Mutations in an antibody Fv modelled against a LexA family protein

Target, a LexA family protein from Eubacteriales: MSLHSEAPAIPPGFMPMPEMMQVPLIGSIACGTPILAEQNIKSYIGVPAAWRADFALECHGDSMAPTICDGDVVCIRKQPEVEQGQIAAVRIGEEATLKHFYYQNDVMTLLADNPSVCPPMVYTGPQLEEVEVEGLAVGFCRGLV

Starting Fv: VH: QVQLQESGPGLVAPSQSLSITCTVSGFSFRRFGLNWVRQPPGKGLEWLGMISKKGKTSYNSALKSRLSISKDNSKSQVFLKMNSLHTDDTARYYCAREADDSLDYWGQGTTLTVSS VL: DIVLTQSPASLSASVGETVTITCRASGNVDRTLAWYQQKQGKSPQLLVYYARILEDGVPSRFSGSGSGTQYSLKINSLQPDDFGSYYCQHYEDGIWTFGGGTKLEIK

This is the structural model for those sequences.
């Protein structure tokens, strides 16, 4: 008995399924720990491998609306610096937040997409020591159901 | 471009003191800590000490009585001082930038020879 | 304080082989472990941090793995440029620790 279980050729106008990988979803950050410490990991999730993400954060609140909404799972590539205007995951105290990152002439400006919820945050001189870039936002996942 | 450059005296007599400067450019100096690491000829890496972005220092416990690390934010410079030099302190001395609990950029190093 | 023990201390291999270098910690380092490559006469270069994350620009034939006290660096399909010394490193509470190194030589 012969079963035709061959993978079909990709039809014209279609793309193959993207390669997927698993990354940790970070919950609460314990005081004084690295963001990727085991105790900070809530679960693991699948994301497209092409994003080269290293971890994910769940967005709470509307500061990045309409771009990134409450409940979105945002995938982050771990890196200590980002380019002008990119959305960075930044750590201030023991809280991670998502903001557009700008840095010029020793002035750091963090901008939300929803300024009515979150006004611009500006850091200069010794204040720069209070902000840590945890990485670059590279994509997000949003459930519709 | 991120750059770190060490400069030091090259040759020093025993019992004297070492002063090495690390000058950095291409990144926001106040946002990162710096480390000093040395390597004797043919040997492995030995951590000497660090200075955090906020200026807090810590040192290799075996060497801490002889070491002092400080920085000048206005000049983007970190300084290593080591007293009471021995011939065993002959090594290449590196400065390196701390990020994500690792050392992501290293200088080319400067060689110190302790000899009479 | 954490002690990192690398093995083997030296290793000979041919181009095209796959090698694995190990680093054992004296206590749980919670994947806070980095790997460095040092070619003869050059400065160390970061390869891997947090046990598994490749530094930008590092070829995918390098991979890190491990948890708890046991960590490995795997180099698939060795290239001539891969020969040199390899070091693991841990950071905790202001203290930086390096392993003793593994010298990878051409066979």
């Amino acid at each position: 008995m012969s079963l035709h279980s061959e993978a079909p050729a990709i039809p014209p106008g279609f793309m193959p399924m993207p390669e997927m990988m698993q990354v940790p979803l970070i919950g609460s950050i314990a005081c004084g720990t690295p963001i990727l410490a085991e105790q900070n990991i809530k679960s693991y999730i699948g994301v497209p491998a092409a994003w080269r993400a290293d971890f994910a954060l769940e967005c709470h609140g509307d500061s990045m609306a309409p771009t990134i909404c409450d409940g979105d799972v945002v995938c982050i590539r771990k890196q200590p610096e980002v380019e002008q205007g990119q959305i960075a995951a930044v750590r201030i105290g023991e809280e991670a937040t998502l903001k557009h990152f700008y840095y010029q002439n020793d002035v750091m400006t963090l901008l939300a997409d929803n300024p009515s919820v979150c006004p611009p945050m500006v850091y200069t001189g010794p204040q720069l020591e209070e902000v840590e870039v945890e990485g670059l936002a590279v994509g997000f996942c949003r459930g519709l159901v | 471009q991120v750059q770190l450059q060490e400069s030091g005296p090259g040759l020093v007599a025993p019992s004297q003191s070492l002063s090495i400067t690390c000058t950095v450019s291409g990144f926001s100096f106040r946002r990162f800590g710096l480390n000093w690491v040395r390597q004797p000829p043919g040997k492995g890496l030995e951590w000497l000490g660090m200075i955090s972005k906020k200026g807090k220092t810590s040192y290799n416990s075996a060497l801490k009585s002889r070491l002092s690390i400080s920085k000048d934010n206005s000049k983007s410079q970190v300084f290593l001082k080591m007293n009471s030099l021995h011939t065993d302190d002959t090594a290449r001395y590196y400065c390196a930038r701390e990020a994500d609990d690792s050392l992501d950029y290293w200088g080319q190093g400067t060689t110190l020879t302790v000899s009479s | 304080d954490i002690v990192l023990t690398q093995s083997p201390a030296s290793l000979s291999a041919s181009v095209g082989e796959t090698v694995t270098i190990t680093c054992r910690a004296s206590g749980n380092v919670d994947r806070t472990l980095a790997w460095y490559q040092q070619k003869q006469g050059k400065s160390p270069q970061l390869l891997v941090y947090y046990a598994r994350i490749l530094e930008d620009g590092v070829p995918s034939r390098f991979s890190g793995s491990g948890s708890g006290t046991q960590y490995s660096l795997k180099i698939n399909s060795l290239q001539p440029d891969d020969f040199g010394s390899y070091y693991c490193q841990h950071y905790e509470d202001g203290i930086w620790t390096f392993g003793g190194g593994t010298k990878l030589e051409i066979k």

Binder residues carry the prefix VH or VL, and numbering is sequential along each chain rather than by an antibody scheme. All structures and binding outcomes were computed predictions, not measurements.

The site combined acidic residues with small nonpolar patches. CDR-H1 lay across target P80, E81, Y103, M108 and the stretch from G125 to E129, while CDR-H2 lysines met target E129 and E130. Target K78 sat between the two chains, forming a salt bridge with VH D100 and contacting VL Y49, Y50 and I53. The light chain also reached target P34, L36, E38 and D54. The starting Fv served as the first lead.

Round 1. VH R30W with VH F32Y, both in CDR-H1, was expected to hurt greatly. The arginine had lain along target G125, P126 and L128 and paired with E129, while the phenylalanine had rested against target P80 and E81. The mutant could not be placed reliably, so its contacts were unknown and neither mutation could be singled out.

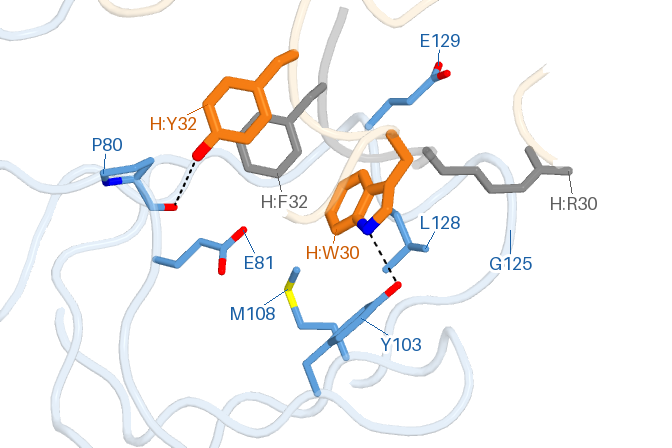
VH R30W and F32Y near target P80, E81, L128 and E129, with old side chains gray, new ones orange and target residues blue. Only one of the repeated predictions is pictured each time, with dashes for its possible hydrogen bonds; only those that persist from model to model count as bonds in the text.

Round 2. Together, VH D100S in CDR-H3 and VL I53L in CDR-L2 were expected to hurt. Serine replaced the salt bridge to target K78 with a hydrogen bond, and leucine kept contact with target D54 but not K78. A looser hold on that lysine was a plausible cause.

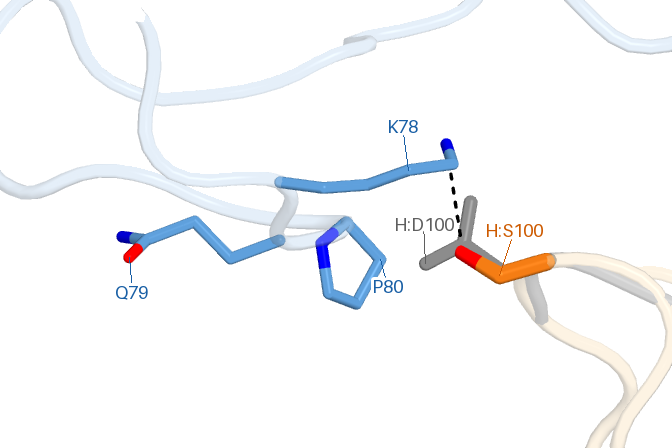
VH D100S beside target K78, Q79 and P80.

Round 3. VL Y50H, in CDR-L2, was expected to hurt. Tyrosine had contacted target P34, L36 and K78, whereas histidine met only L36, and neighbouring VL Y49 no longer rested against the lysine. A smaller, more polar ring may have suited this largely nonpolar patch less well.

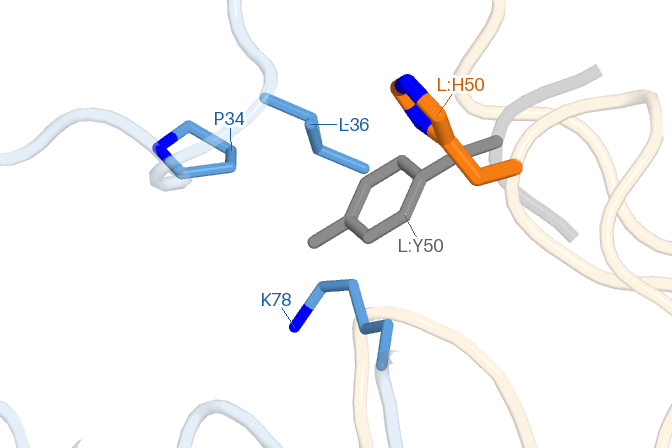
VL Y50H with target P34, L36 and K78.

Round 4. The CDR-L1 mutation VL D30Y was predicted to hurt. Aspartate had hydrogen-bonded to the backbone of target E38 despite their like charges. Tyrosine only grazed that residue, and VL Y50 lost contact with target K78. The backbone bond probably mattered more than relief from repulsion.

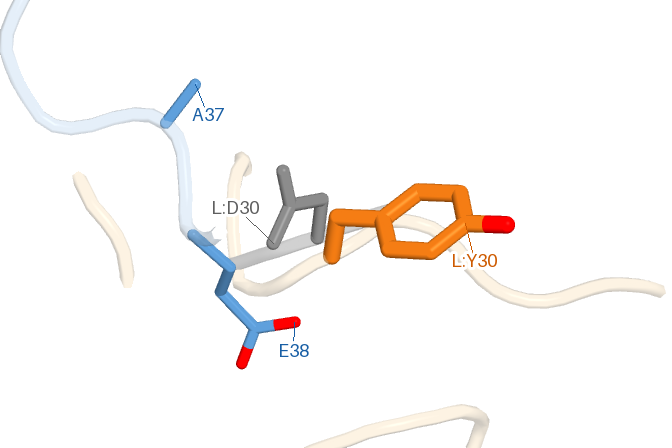
VL D30Y beside target A37 and E38.

Round 5. VL T32R, also in CDR-L1, was expected to make little difference. The longer side chain turned a marginal contact with target P34 into a fuller one, without evident benefit, and was not kept.

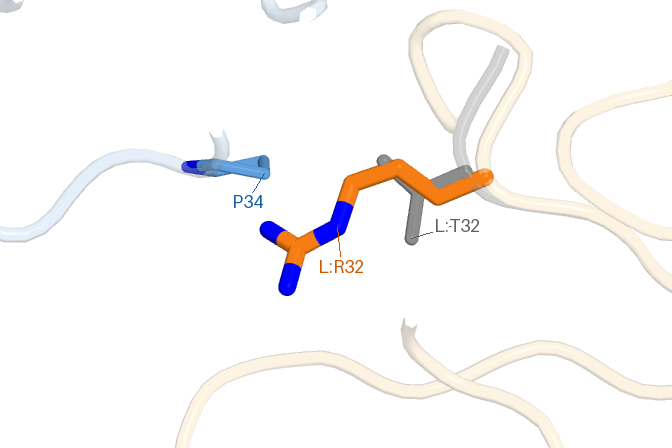
VL T32R next to target P34.

Round 6. Combining VH F27I in CDR-H1 with VH D100E was expected to hurt severely. Isoleucine, like phenylalanine, only brushed target E81. Glutamate retained the salt bridge to target K78 and remained close to E132 and E134. VL D30 lost its packing against target E38, but the contacts did not explain so large an effect.

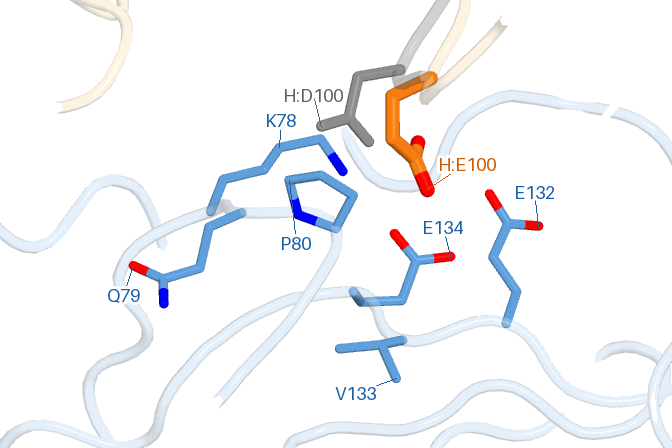
VH D100E among target K78, E132 and E134.

Round 7. VH A99F in CDR-H3, paired with VL Y50F, was expected to hurt. VH F99 extended alanine's contact with target P80 to K78 and Q79, while VL F50 kept target L36 and exchanged P34 and K78 for A37. VH R31 gained a salt bridge to target E81, but VL D30 and I53 lost packing against target E38 and K78, respectively. The gains apparently did not offset the losses.

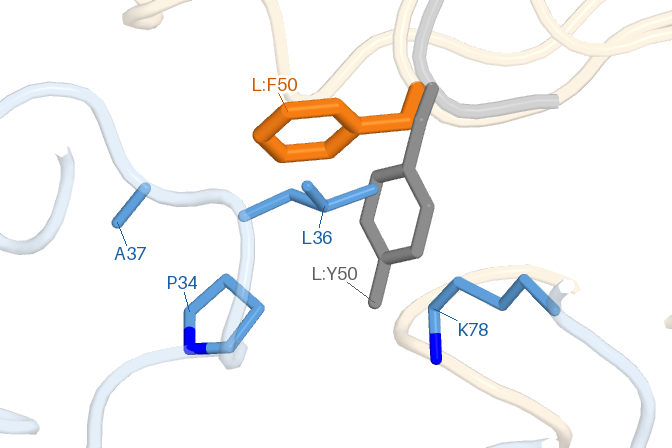
VL Y50F with target P34, L36, A37 and K78.

Round 8. On its own, VH R30T was expected to hurt. Threonine reached only target L128, giving up G125, P126 and the E129 salt bridge. Target Y103 also lost its hydrogen bond to VH S28 and met VH R31 instead. Threonine was probably too short to cover this surface.

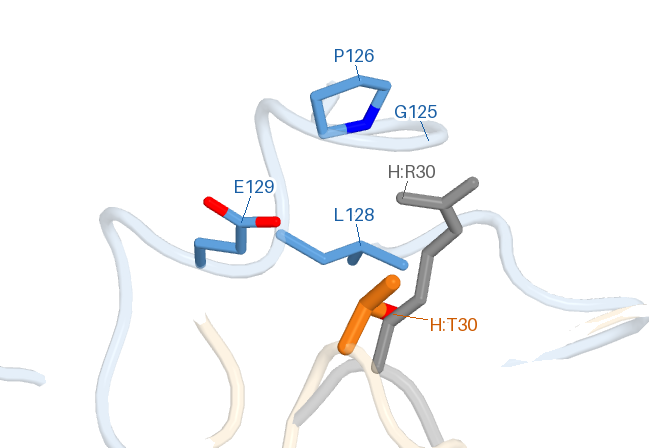
VH R30T facing target G125, P126, L128 and E129.

Round 9. VH R30Y was expected to help. Tyrosine gave up the salt bridge but lay against target G125, P126, L128 and E129, suggesting that coverage mattered more here than charge. VH S28 moved its hydrogen bond from target Y103 to D106, VH R31 gained contact with target Y103, and VH D100 lost packing against target K78 while keeping their salt bridge. This variant became the current lead.

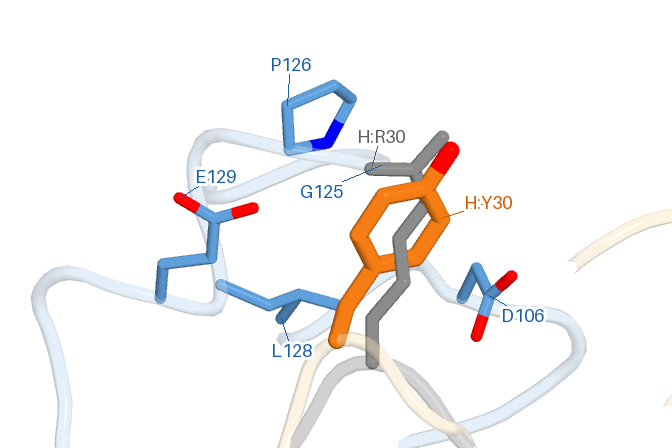
VH R30Y facing target D106, G125, P126, L128 and E129.

Round 10. VH R31S and VH F32N, in CDR-H1, were together expected to hurt greatly. In the current lead, arginine had contacted target Y103, M108 and L128, and phenylalanine had covered target P80 and E81. No dependable model of the mutant complex emerged. Two small polar residues may have left too little surface to fill this part of the site.

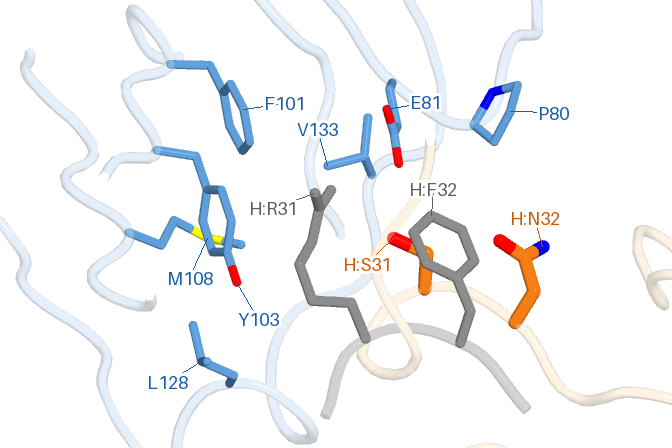
VH R31S and F32N near target P80, E81, Y103, M108 and L128.

Round 11. Pairing VH K54R in CDR-H2 with VL D30Y was expected to hurt badly. Arginine added a salt bridge and a backbone hydrogen bond to target E129, but tyrosine again forfeited the bond to target E38, and VH S28 lost its bond to target D106. Round 4 pointed to VL D30Y as a contributor; the arginine's own effect remained unknown.

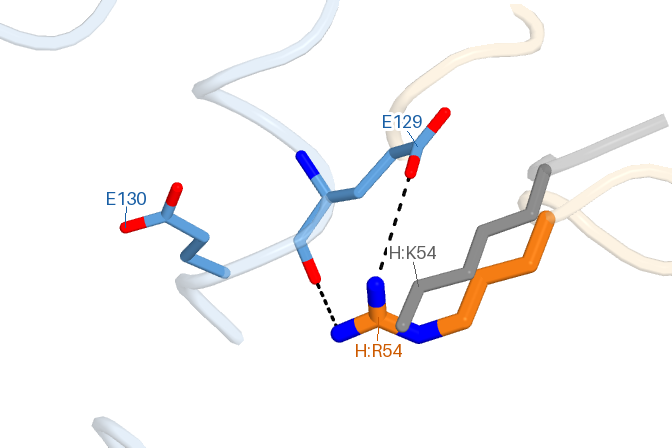
VH K54R beside target E129 and E130.

Round 12. For VL W96F, in CDR-L3, no appreciable change was expected. Neither aromatic side chain made a persistent contact with the target, and the current lead kept its tryptophan.

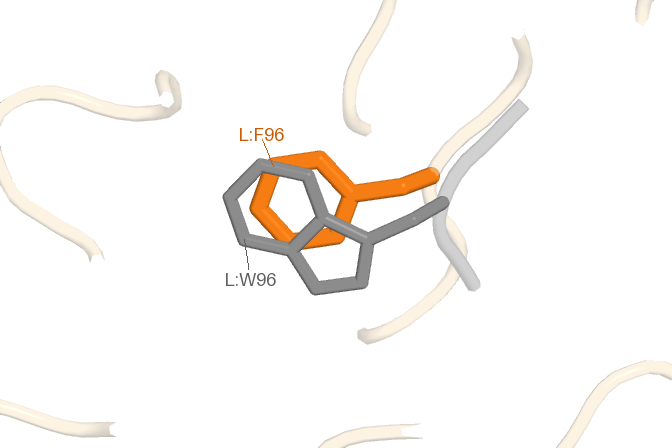
VL W96F, with no target residue close enough to draw.

Round 13. VH G26Y in CDR-H1 with VL I53H was expected to hurt greatly. Neither residue at VH 26 engaged the target steadily. Histidine left target K78, hydrogen-bonded to target D54 and met target R52 and R77. Its CDR-L2 neighbours gained contacts, while VH F32 lost target P80. This suggested a shifted binding orientation, although replacing a flexible glycine might also have strained CDR-H1.

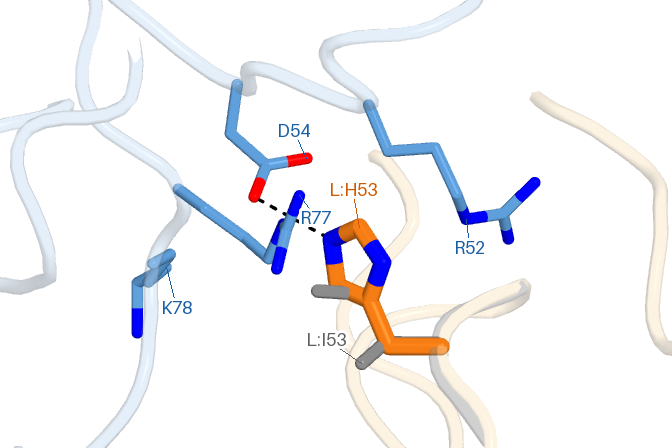
VL I53H near target R52, D54, R77 and K78, with the old binder overlaid on the new pose.

Round 14. VH F29L in CDR-H1 and VL Y91N in CDR-L3 were jointly expected to help. Neither position held a lasting target contact before or after, and VH S28 lost its hydrogen bond to target D106, so the contacts offered no explanation. The smaller side chains may have let the loops settle differently. Both were carried into the current lead alongside VH R30Y.

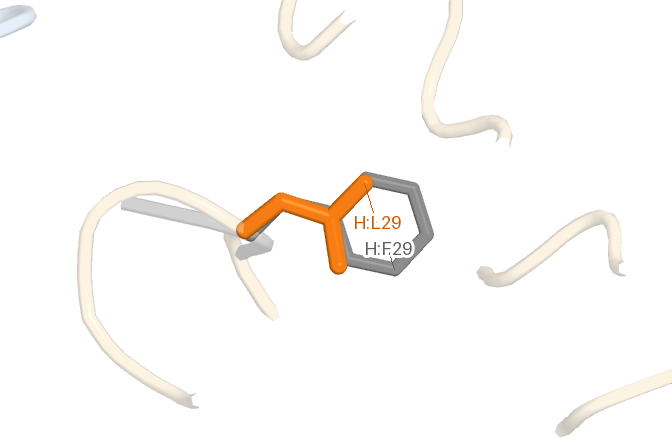
VH F29L, with no target residue within drawing range.

Round 15. VL I53L alone was expected neither to help nor to hurt. Leucine preserved the contacts with target D54 and K78, although VL Y50 lost target L36, and the mutation was not adopted. This suggested that VH D100S had been the costly change in round 2, though the lead had since changed.

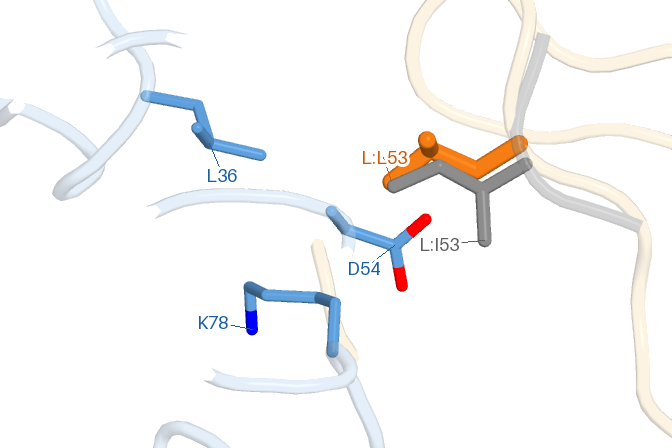
VL I53L with target L36, D54 and K78.

Round 16. Two lysine mutations, VH R31K and VL Y50K, were expected to hurt severely. In the current lead, the arginine formed a salt bridge with target E81 and lay against Y103, M108 and L128, while the tyrosine spanned target P34, L36 and K78. The mutant's placement was too uncertain to assign contacts. Losing arginine's flat guanidinium group, putting a positive charge near target K78, or both could have been responsible.

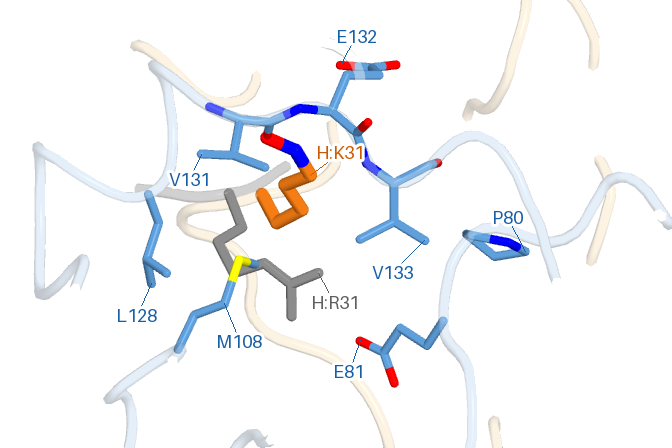
VH R31K near target E81, M108, L128 and E132.

Round 17. VL Y50F alone was expected to have little effect. Phenylalanine kept target L36 but lost P34 and K78. VL R31 gained a hydrogen bond to the backbone of target L36, and VL D30 lost packing against target E38. Histidine had retained the same contact in round 3 yet fared worse, so a large, mostly nonpolar ring may have been the important feature. The current lead was unchanged.

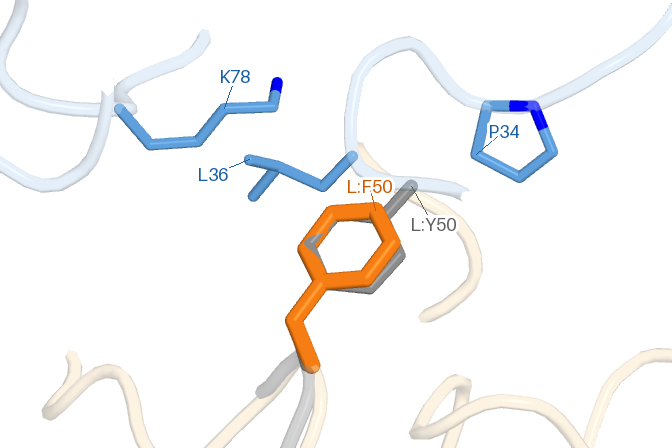
VL Y50F beside target P34, L36 and K78.

The best design came from round 14 and carried VH F29L, VH R30Y and VL Y91N. Together these were expected to help greatly relative to the starting Fv, and the interface was predicted with confidence.

Final Fv: VH: QVQLQESGPGLVAPSQSLSITCTVSGFSLYRFGLNWVRQPPGKGLEWLGMISKKGKTSYNSALKSRLSISKDNSKSQVFLKMNSLHTDDTARYYCAREADDSLDYWGQGTTLTVSS VL: DIVLTQSPASLSASVGETVTITCRASGNVDRTLAWYQQKQGKSPQLLVYYARILEDGVPSRFSGSGSGTQYSLKINSLQPDDFGSYYCQHNEDGIWTFGGGTKLEIK

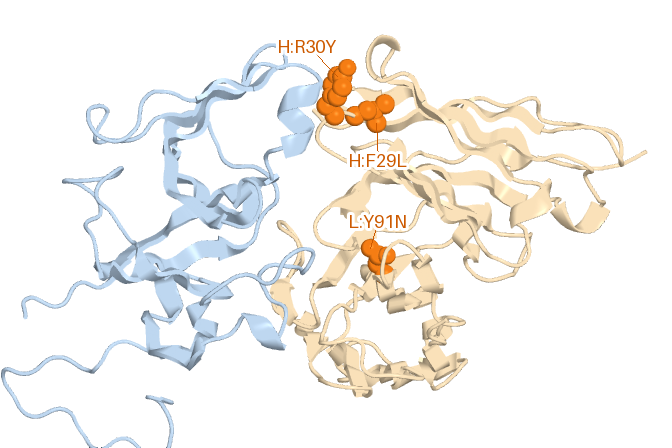
The final complex, with the target pale blue, the binder pale orange and side chains differing from the start as orange spheres.

In VH, the predictions favored broad side chains along CDR-H1: tyrosine at VH 30 over target G125, P126, L128 and E129, arginine at VH 31 between target E81 and the Y103, M108 and L128 patch, and phenylalanine at VH 32 against target P80. The last two were changed only in pairs, so their individual requirements remained uncertain. VH K53 and K54 held target E129, and aspartate at VH 100 paired with target K78.

In VL, they favored aspartate at VL 30 bonding to the target E38 backbone, tyrosine or phenylalanine at VL 50, and isoleucine or leucine at VL 53. VL Y49 and R52, never varied, bonded to the backbone of target K78 and D54, respectively. Away from the contacts, VH L29 and VL N91 were favored as a pair. The predictions disfavored threonine at VH 30, tyrosine at VL 30, histidine at VL 50, and shrinking VH 31 and 32 together. Added contacts alone were not a reliable sign of better predicted binding.